Engineer: What is the target, and where is the site?

Analyst: It is bL12, a protein of the bacterial large ribosomal subunit. The site spans a largely hydrophobic helical stretch and a second region rich in acidic residues. All structures and outcomes here are computed predictions, untested by experiment.

Engineer: The target sequence is MADTKAKKEESSKEEKTKKLSKNIQTLVDAVKKLSLMEVAELVKALEKEFGVSAAAPVMAAATATAGNAAPAEEQSEFDVILKDAGSNKIGAIKAVRVLKPDLGLSDAKKFVESTPQTVLESAGKDAANEAKKALEEAGCVVELK

The starting binder, two helices in 68 residues, is NHGLSPRELFVLVAKVTLETTNNHYDMAQRRVVRAAMAGDMRMYRKHERDLALAKRLRRRLRAMLAAQ

Folding the sequences together gives this model.
Amino acid sequence: MADTKAKKEESSKEEKTKKLSKNIQTLVDAVKKLSLMEVAELVKALEKEFGVSAAAPVMAAATATAGNAAPAEEQSEFDVILKDAGSNKIGAIKAVRVLKPDLGLSDAKKFVESTPQTVLESAGKDAANEAKKALEEAGCVVELK
Amino acid sequence: NHGLSPRELFVLVAKVTLETTNNHYDMAQRRVVRAAMAGDMRMYRKHERDLALAKRLRRRLRAMLAAQ
Repeated sequence: MADTKAKKEESSKEEKTKKLSKNIQTLVDAVKKLSLMEVAELVKALEKEFGVSAAAPVMAAATATAGNAAPAEEQSEFDVILKDAGSNKIGAIKAVRVLKPDLGLSDAKKFVESTPQTVLESAGKDAANEAKKALEEAGCVVELK
Repeated sequence: NHGLSPRELFVLVAKVTLETTNNHYDMAQRRVVRAAMAGDMRMYRKHERDLALAKRLRRRLRAMLAAQ
């Protein structure tokens, strides 16, 4: 049953210019369907093609100034920061171990004792909210940045 | 030409690839949290690797677009 899939993303088409040729629209749709591995290959290919294009005379000065591209970010990504473990350290340790199960008990204890700590880095809104909720249920003070 | 210039096409493709990468990132993040809550260490580690890859790709794509 793939019924929900068909309804997914008519809205994503609204980001693009509507007057693109059929070939371009087909390409766009195909890129949206790529797996993560295929996206990785596409990014590598784009970097190769962009590097060749960037060597064009138009981009000669840009290679020197491109290192200045550390712009302010939109808030579509969040860092989940454990600001304080609260009064229930055992509960905080358990919650951290649930969210980061690769931490051993002693590692999780050190994690909770050395706040502030980053639990998730560059998380999407939904994942950040889930982690925040789980930590807050344990009595932790959590901040999204 | 009557289509997009090569630069315009590159920017369009990079933007769509970034959007696709963001979707993969969001899915991987949800899967990491879900696997962690279920105690499924094998899937947790798998999805953590996917998350790390999507994060790197997003950074590379943003750098490419910023150079435009």

Each variant builds on the best design so far, the parent. Weaker or stronger: the binder with Phe10 to Ile and Ala66 to Arg?

Analyst: Neither, by prediction, so the parent stays. In the binder's first helix, Ile10 keeps the contact with target Phe50 and trades Leu46 for Glu49. Position 66 makes no lasting contact either way.

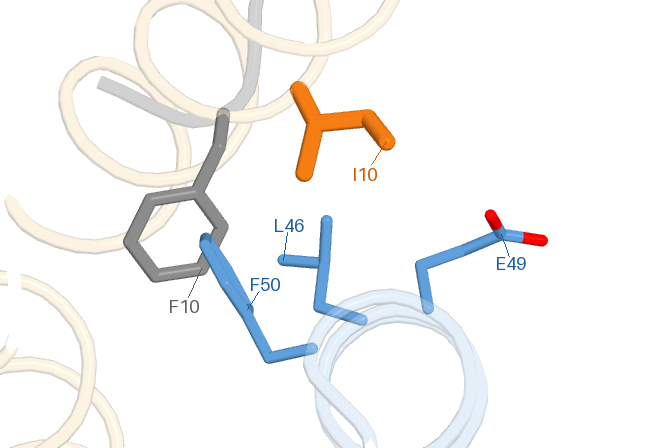
Phe10 to Ile near target Leu46, Glu49 and Phe50, with the old side chain gray, the new orange and the target blue. The close-ups each come from a single predicted structure, whose polar contacts are dashed; the text follows the consensus of the predictions, so the two can differ.

Engineer: How do Leu9 to Glu, Leu53 to Phe and Ala54 to Val affect complex formation?

Analyst: It is predicted to be disfavoured. On the second helix, Phe53 keeps leucine's contacts and Val54 settles against target Leu36. Glu9, however, loses a light touch on target Ile24 and Leu27, where a charge may fit poorly. The binder's bonds to target Glu121 also disappear.

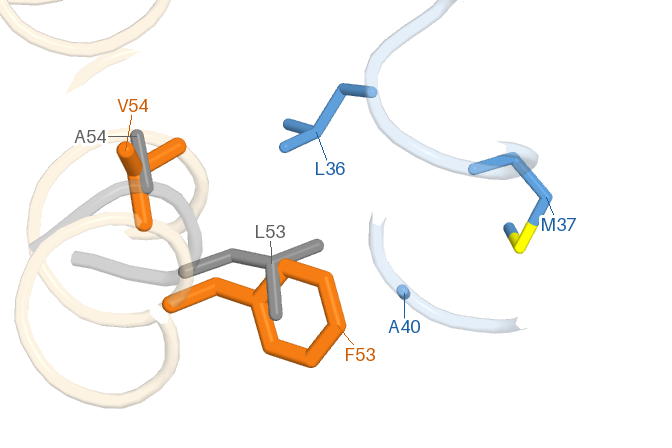
Leu53 to Phe and Ala54 to Val near target Leu36, Met37 and Ala40.

Engineer: Were the binder to carry Val13 to Met and Glu19 to Gln, how would it fare?

Analyst: Likely on par with the parent, which stays. Val13 rests on target Leu46, whereas the longer methionine only grazes it and Val31. Position 19 brushes target Lys32 with or without its charge.

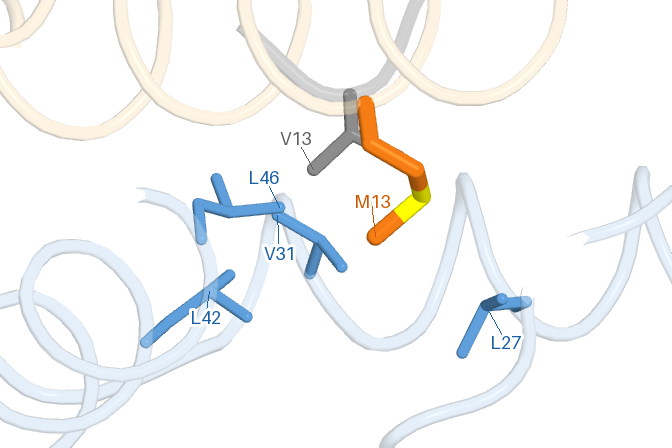
Val13 to Met among target Leu27, Val31, Leu42 and Leu46.

Engineer: Consider Tyr25 to Arg and Asp26 to Tyr. Do they raise, lower or preserve binding?

Analyst: They raise predicted binding, making this the new parent. Arg25 gives up tyrosine's hydrogen bond to the target's Glu121 backbone, keeps the one to Ser122 and adds a salt bridge with Glu77. Asp26 only skimmed target Gly124, while Tyr26 lies against it and hydrogen-bonds to Glu77. Binder Arg34 gains a salt bridge with target Glu130, though Lys55 and Arg62 lose theirs. Adding positive charge and removing negative plausibly suits this acidic region, but neither change can be credited alone.

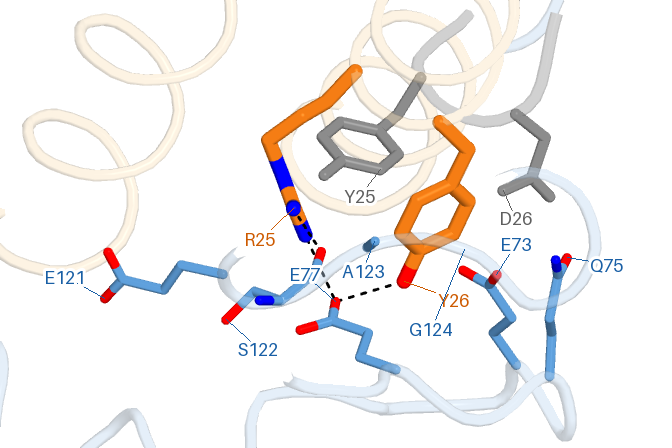
Tyr25 to Arg and Asp26 to Tyr near target Glu77, Ser122 and Gly124.

Engineer: Is the variant with Leu12 to Lys and Leu18 to Glu a poorer binder than that parent?

Analyst: Yes, it is predicted to be poorer. Leu12 covers target Val28, which lysine hardly reaches, while position 18 stays off the target. Binder Thr20 and His24 each lose a hydrogen bond to the target backbone. A charge probably makes a poor cover for this hydrophobic spot.

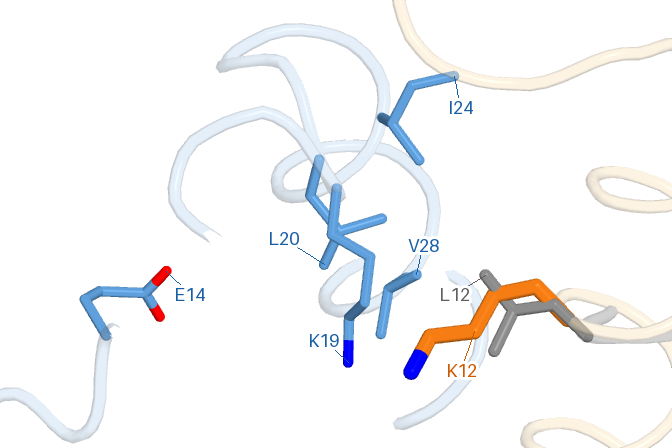
Leu12 to Lys near target Leu20, Ile24 and Val28.

Engineer: Weaker or stronger with Leu9 to Val, Glu19 to Asp and Gln29 to Asn?

Analyst: Weaker, as modelled. All three side chains shorten. Val9 falls short of target Ile24 and Leu27, and Asp19 still brushes Lys32. Asn29 leaves target Ala127 for Ala123 and a hydrogen bond to the Glu121 backbone. With gains beside the losses, the contacts identify no clear cause.

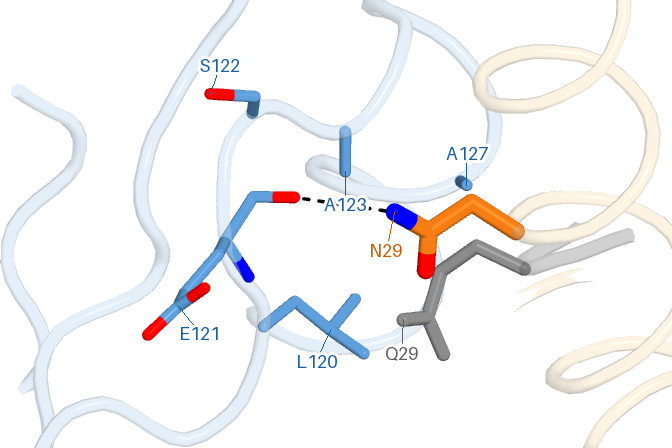
Gln29 to Asn near target Glu121, Ala123 and Ala127.

Engineer: What do Ala14 to Val, Leu18 to Met and Leu61 to Phe do to complex formation?

Analyst: It is predicted to be strongly disfavoured. Phe61 adds target Val39 to leucine's contact with Val43, position 14 still grazes Leu46, and position 18 touches nothing steadily. The extra bulk might strain the fit between helices, but the contacts don't explain the drop.

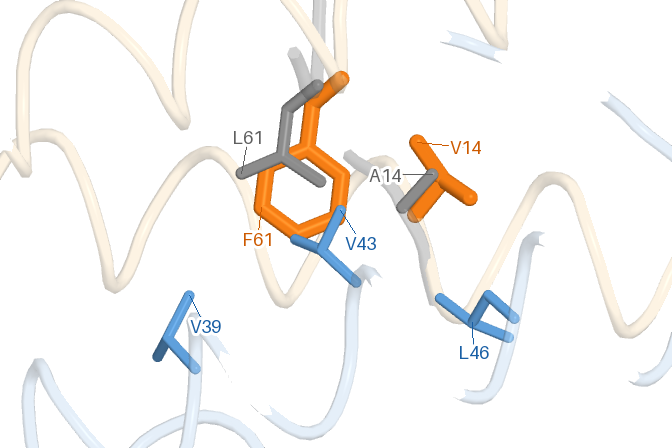
Leu61 to Phe and Ala14 to Val near target Val39, Val43 and Leu46.

Engineer: How would the binder fare with Met37 to Arg, Leu53 to Thr and Ala54 to Leu?

Analyst: Likely far worse than the parent. Binder Met37 sits on target Leu99, whereas arginine only skims Val98 and Glu130. Leu54 gains contact with target Leu36, but Thr53 and binder His24 largely let go of it. Lost hydrophobic packing in both regions is a plausible cause.

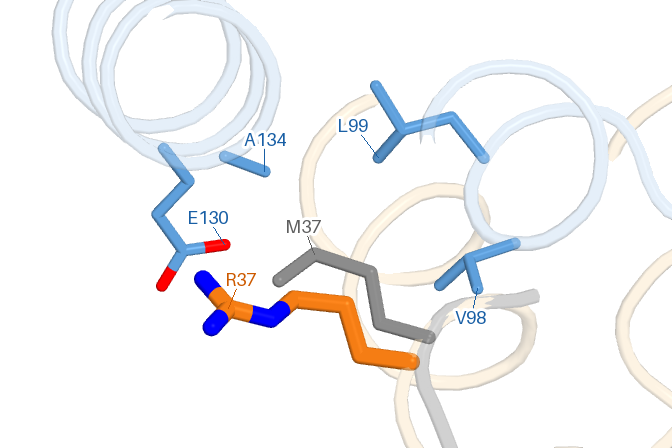
Met37 to Arg near target Val98, Leu99 and Glu130.

Engineer: Consider Lys15 to Phe and Leu53 to Phe. What happens to binding?

Analyst: It is predicted to be preserved, and the parent stays. Position 15 remains off the target. Phe53 extends from target Leu36 to the target's Met37 and Ala40, while binder Asp50 loses Leu36. The ring seems tolerated, pointing to Glu9 or Val54 in the earlier Phe53 variant.

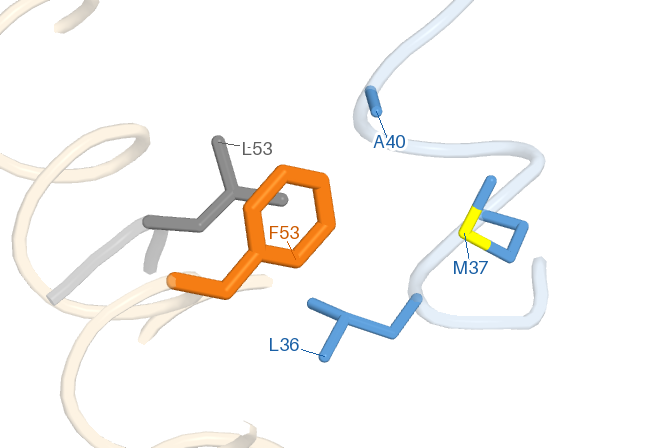
Leu53 to Phe against target Leu36, Met37 and Ala40.

Engineer: Is the variant with Phe10 to Trp, Leu18 to Val and His24 to Val a poorer binder?

Analyst: Yes, by prediction. Val24 still meets target Leu36 but loses histidine's hydrogen bonds to the Leu34 and Leu36 backbone. Trp10 trades target Leu46 for Glu49, and Val18 has no steady contact. Two new valines could also weaken the binder's first helix, so the cause is open.

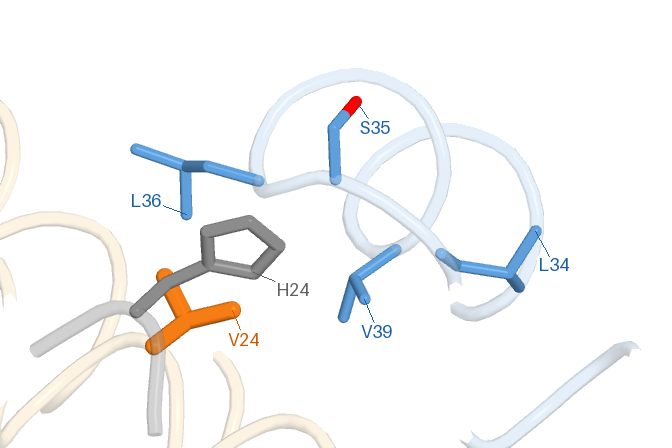
His24 to Val near target Leu34, Ser35 and Leu36.

Engineer: Weaker or stronger with Glu19 to Lys, Thr21 to Ser and Met64 to Asn?

Analyst: Predicted weaker. Lys19 brings a positive charge close to target Lys32, and Asn64 hydrogen-bonds to target Glu47 but abandons methionine's contact with Leu46. Ser21 grazes target Val39 as threonine did, and binder Tyr26 loses its hydrogen bond to Glu77. Repulsion and lost packing may both contribute.

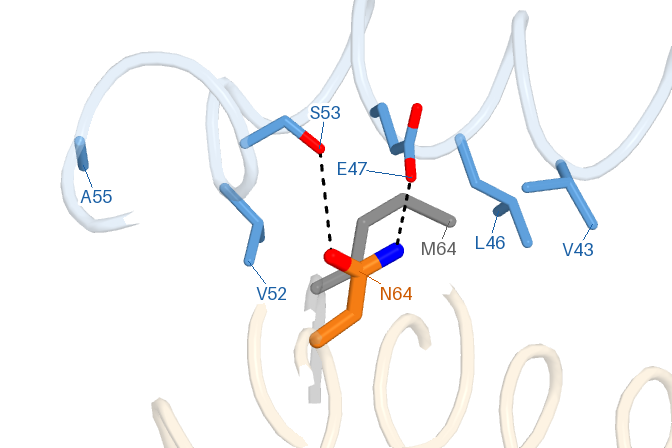
Met64 to Asn near target Val43, Leu46 and Glu47.

Engineer: How does complex formation respond to Leu9 to Lys, Phe10 to Leu and Leu57 to Glu?

Analyst: It is predicted to be disfavoured. Leu57 lies across target Val39, Ala40 and Val43. Glutamate loses Val39 and sets a charge against the other two, which is probably costly. Lys9 loses leucine's faint contacts, and Leu10 shifts from target Leu46 to Glu49.

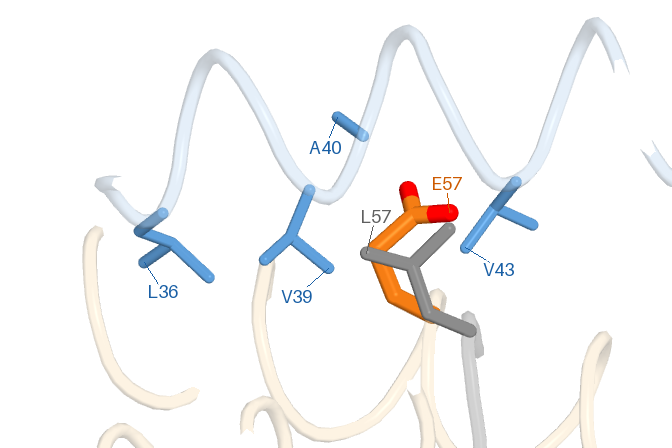
Leu57 to Glu near target Val39, Ala40 and Val43.

Engineer: Were the binder to carry His2 to Asn, His24 to Leu and Ala54 to Leu, how would it fare?

Analyst: Likely better, and it becomes the parent. Leu54 rests on target Leu36, which alanine scarcely reached. Leu24 gives up histidine's hydrogen bonds and lightly touches target Leu34, Ser35, Leu36 and Val39, so those bonds appear dispensable. Position 2 stays off the target. More hydrophobic cover around Leu36 may explain the gain, though Leu54 did not rescue the variant with Arg37 and Thr53.

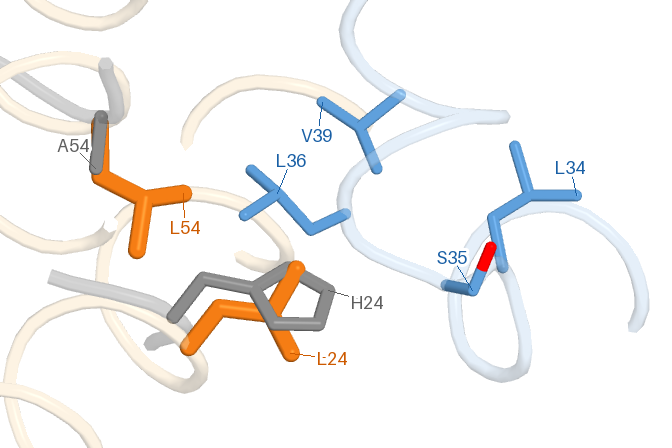
His24 to Leu and Ala54 to Leu around target Leu36 and Val39.

Engineer: Consider Val16 to Ala, Gln29 to Ile and Met64 to Val. Which way does binding move?

Analyst: Predicted binding falls sharply, and the binder shifts. Val16 spans target Val28, Val31 and Lys32, but alanine keeps only Val31. Ile29 loses target Ala123, and Val64 trades Leu46 for Phe50. Binder Arg25 and Tyr26 lose their bonds to Glu77, perhaps because several supports weaken together.

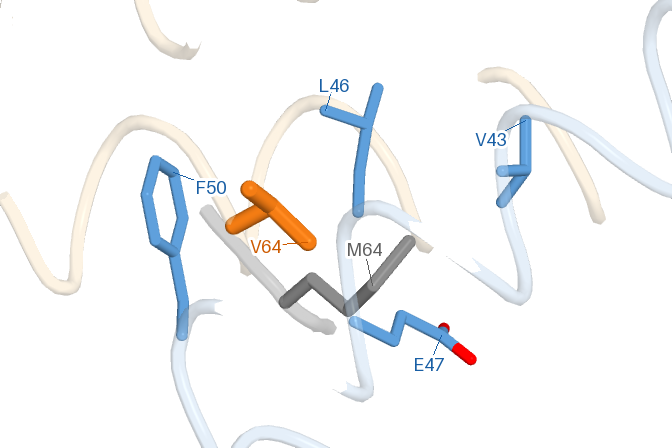
Met64 to Val near target Leu46, Glu47 and Phe50.

Engineer: Is the variant with Met41 to Arg, His47 to Tyr and Glu48 to Lys a poorer binder?

Analyst: Yes, as computed. Arg41 meets target Pro101 just as methionine did, positions 47 and 48 make no lasting contact, and binder Arg58 gains a salt bridge with target Glu77. The contacts don't account for this, but added positive charge evidently guarantees nothing.

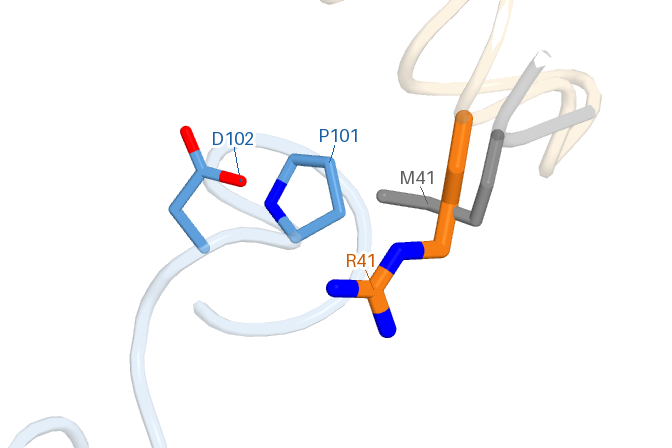
Met41 to Arg near target Pro101 and Asp102.

Engineer: Weaker or stronger with Arg25 to Tyr and Leu57 to Asp?

Analyst: Predicted far weaker, with the binder in a different pose. Tyr25 keeps the hydrogen bond to target Ser122 but loses the Glu77 salt bridge, and Asp57 leaves Val39, Ala40 and Val43 altogether. The starting design held its pose with Tyr25, so the aspartate is the likelier cause.

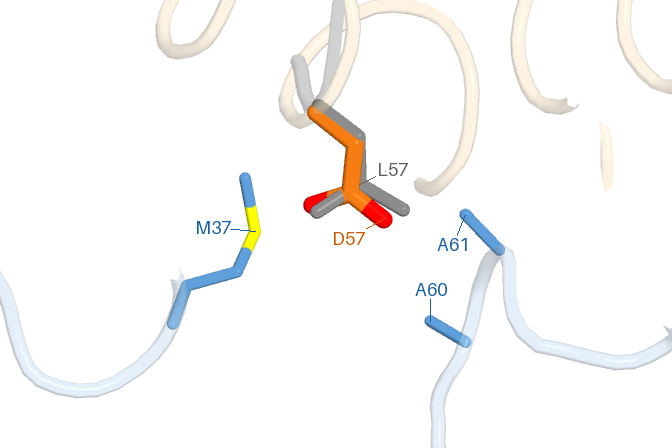
Leu57 to Asp, with the old binder laid onto the new pose, near target Met37, Ala60 and Ala61.

Engineer: What do Met27 to Arg, Arg45 to His and Arg62 to Val do to complex formation?

Analyst: It is predicted to be favoured, so these changes are kept. None of the old residues holds the target steadily. Of the new ones, only His45 brushes it, at Asp102, which binder Tyr44 releases. The contacts leave the gain unexplained.

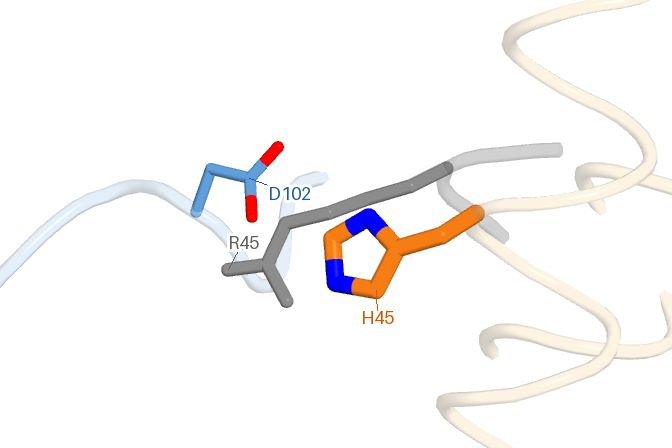
Arg45 to His near target Asp102.

Engineer: Which design is best overall?

Analyst: That last variant, which is predicted to bind far better than the start, with a confidently modelled interface. It carries Asn2, Leu24, Arg25, Tyr26, Arg27, His45, Leu54 and Val62.

Its sequence is NNGLSPRELFVLVAKVTLETTNNLRYRAQRRVVRAAMAGDMRMYHKHERDLALLKRLRRRLVAMLAAQ

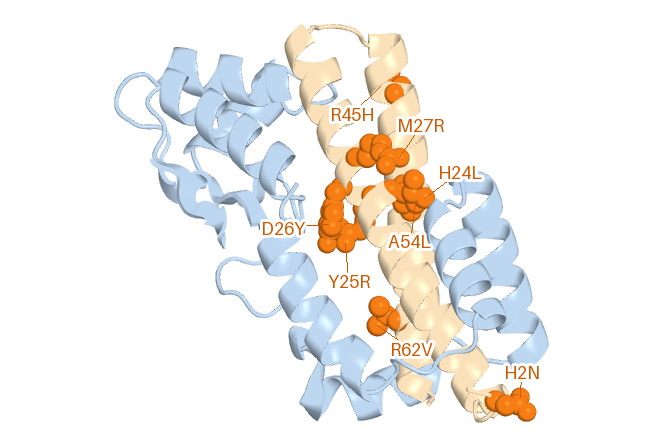
The final complex, with the target pale blue, the binder pale orange and the side chains that differ from the start as orange spheres.

Engineer: What does this target want from a binder?

Analyst: The predictions favour hydrophobic side chains along its helical stretch: binder Leu12 and Val16 over target Val28, Phe10, Val13 and Met64 on Leu46, Leu53 and Leu54 on Leu36, and Leu57 and Leu61 on Val43. In the second region, they favour binder Met37 on target Val98 and Leu99, Arg25 and Tyr26 bonding to Glu77, and Arg30 and Arg34 pairing with Asp126 and Glu130.

Since changes come in groups, single positions remain uncertain. Still, the predictions argue against charges at binder positions 9, 12, 37 and especially 57, smaller side chains at 16, 53 and 64, extra bulk at 61, and a positive residue facing target Lys32.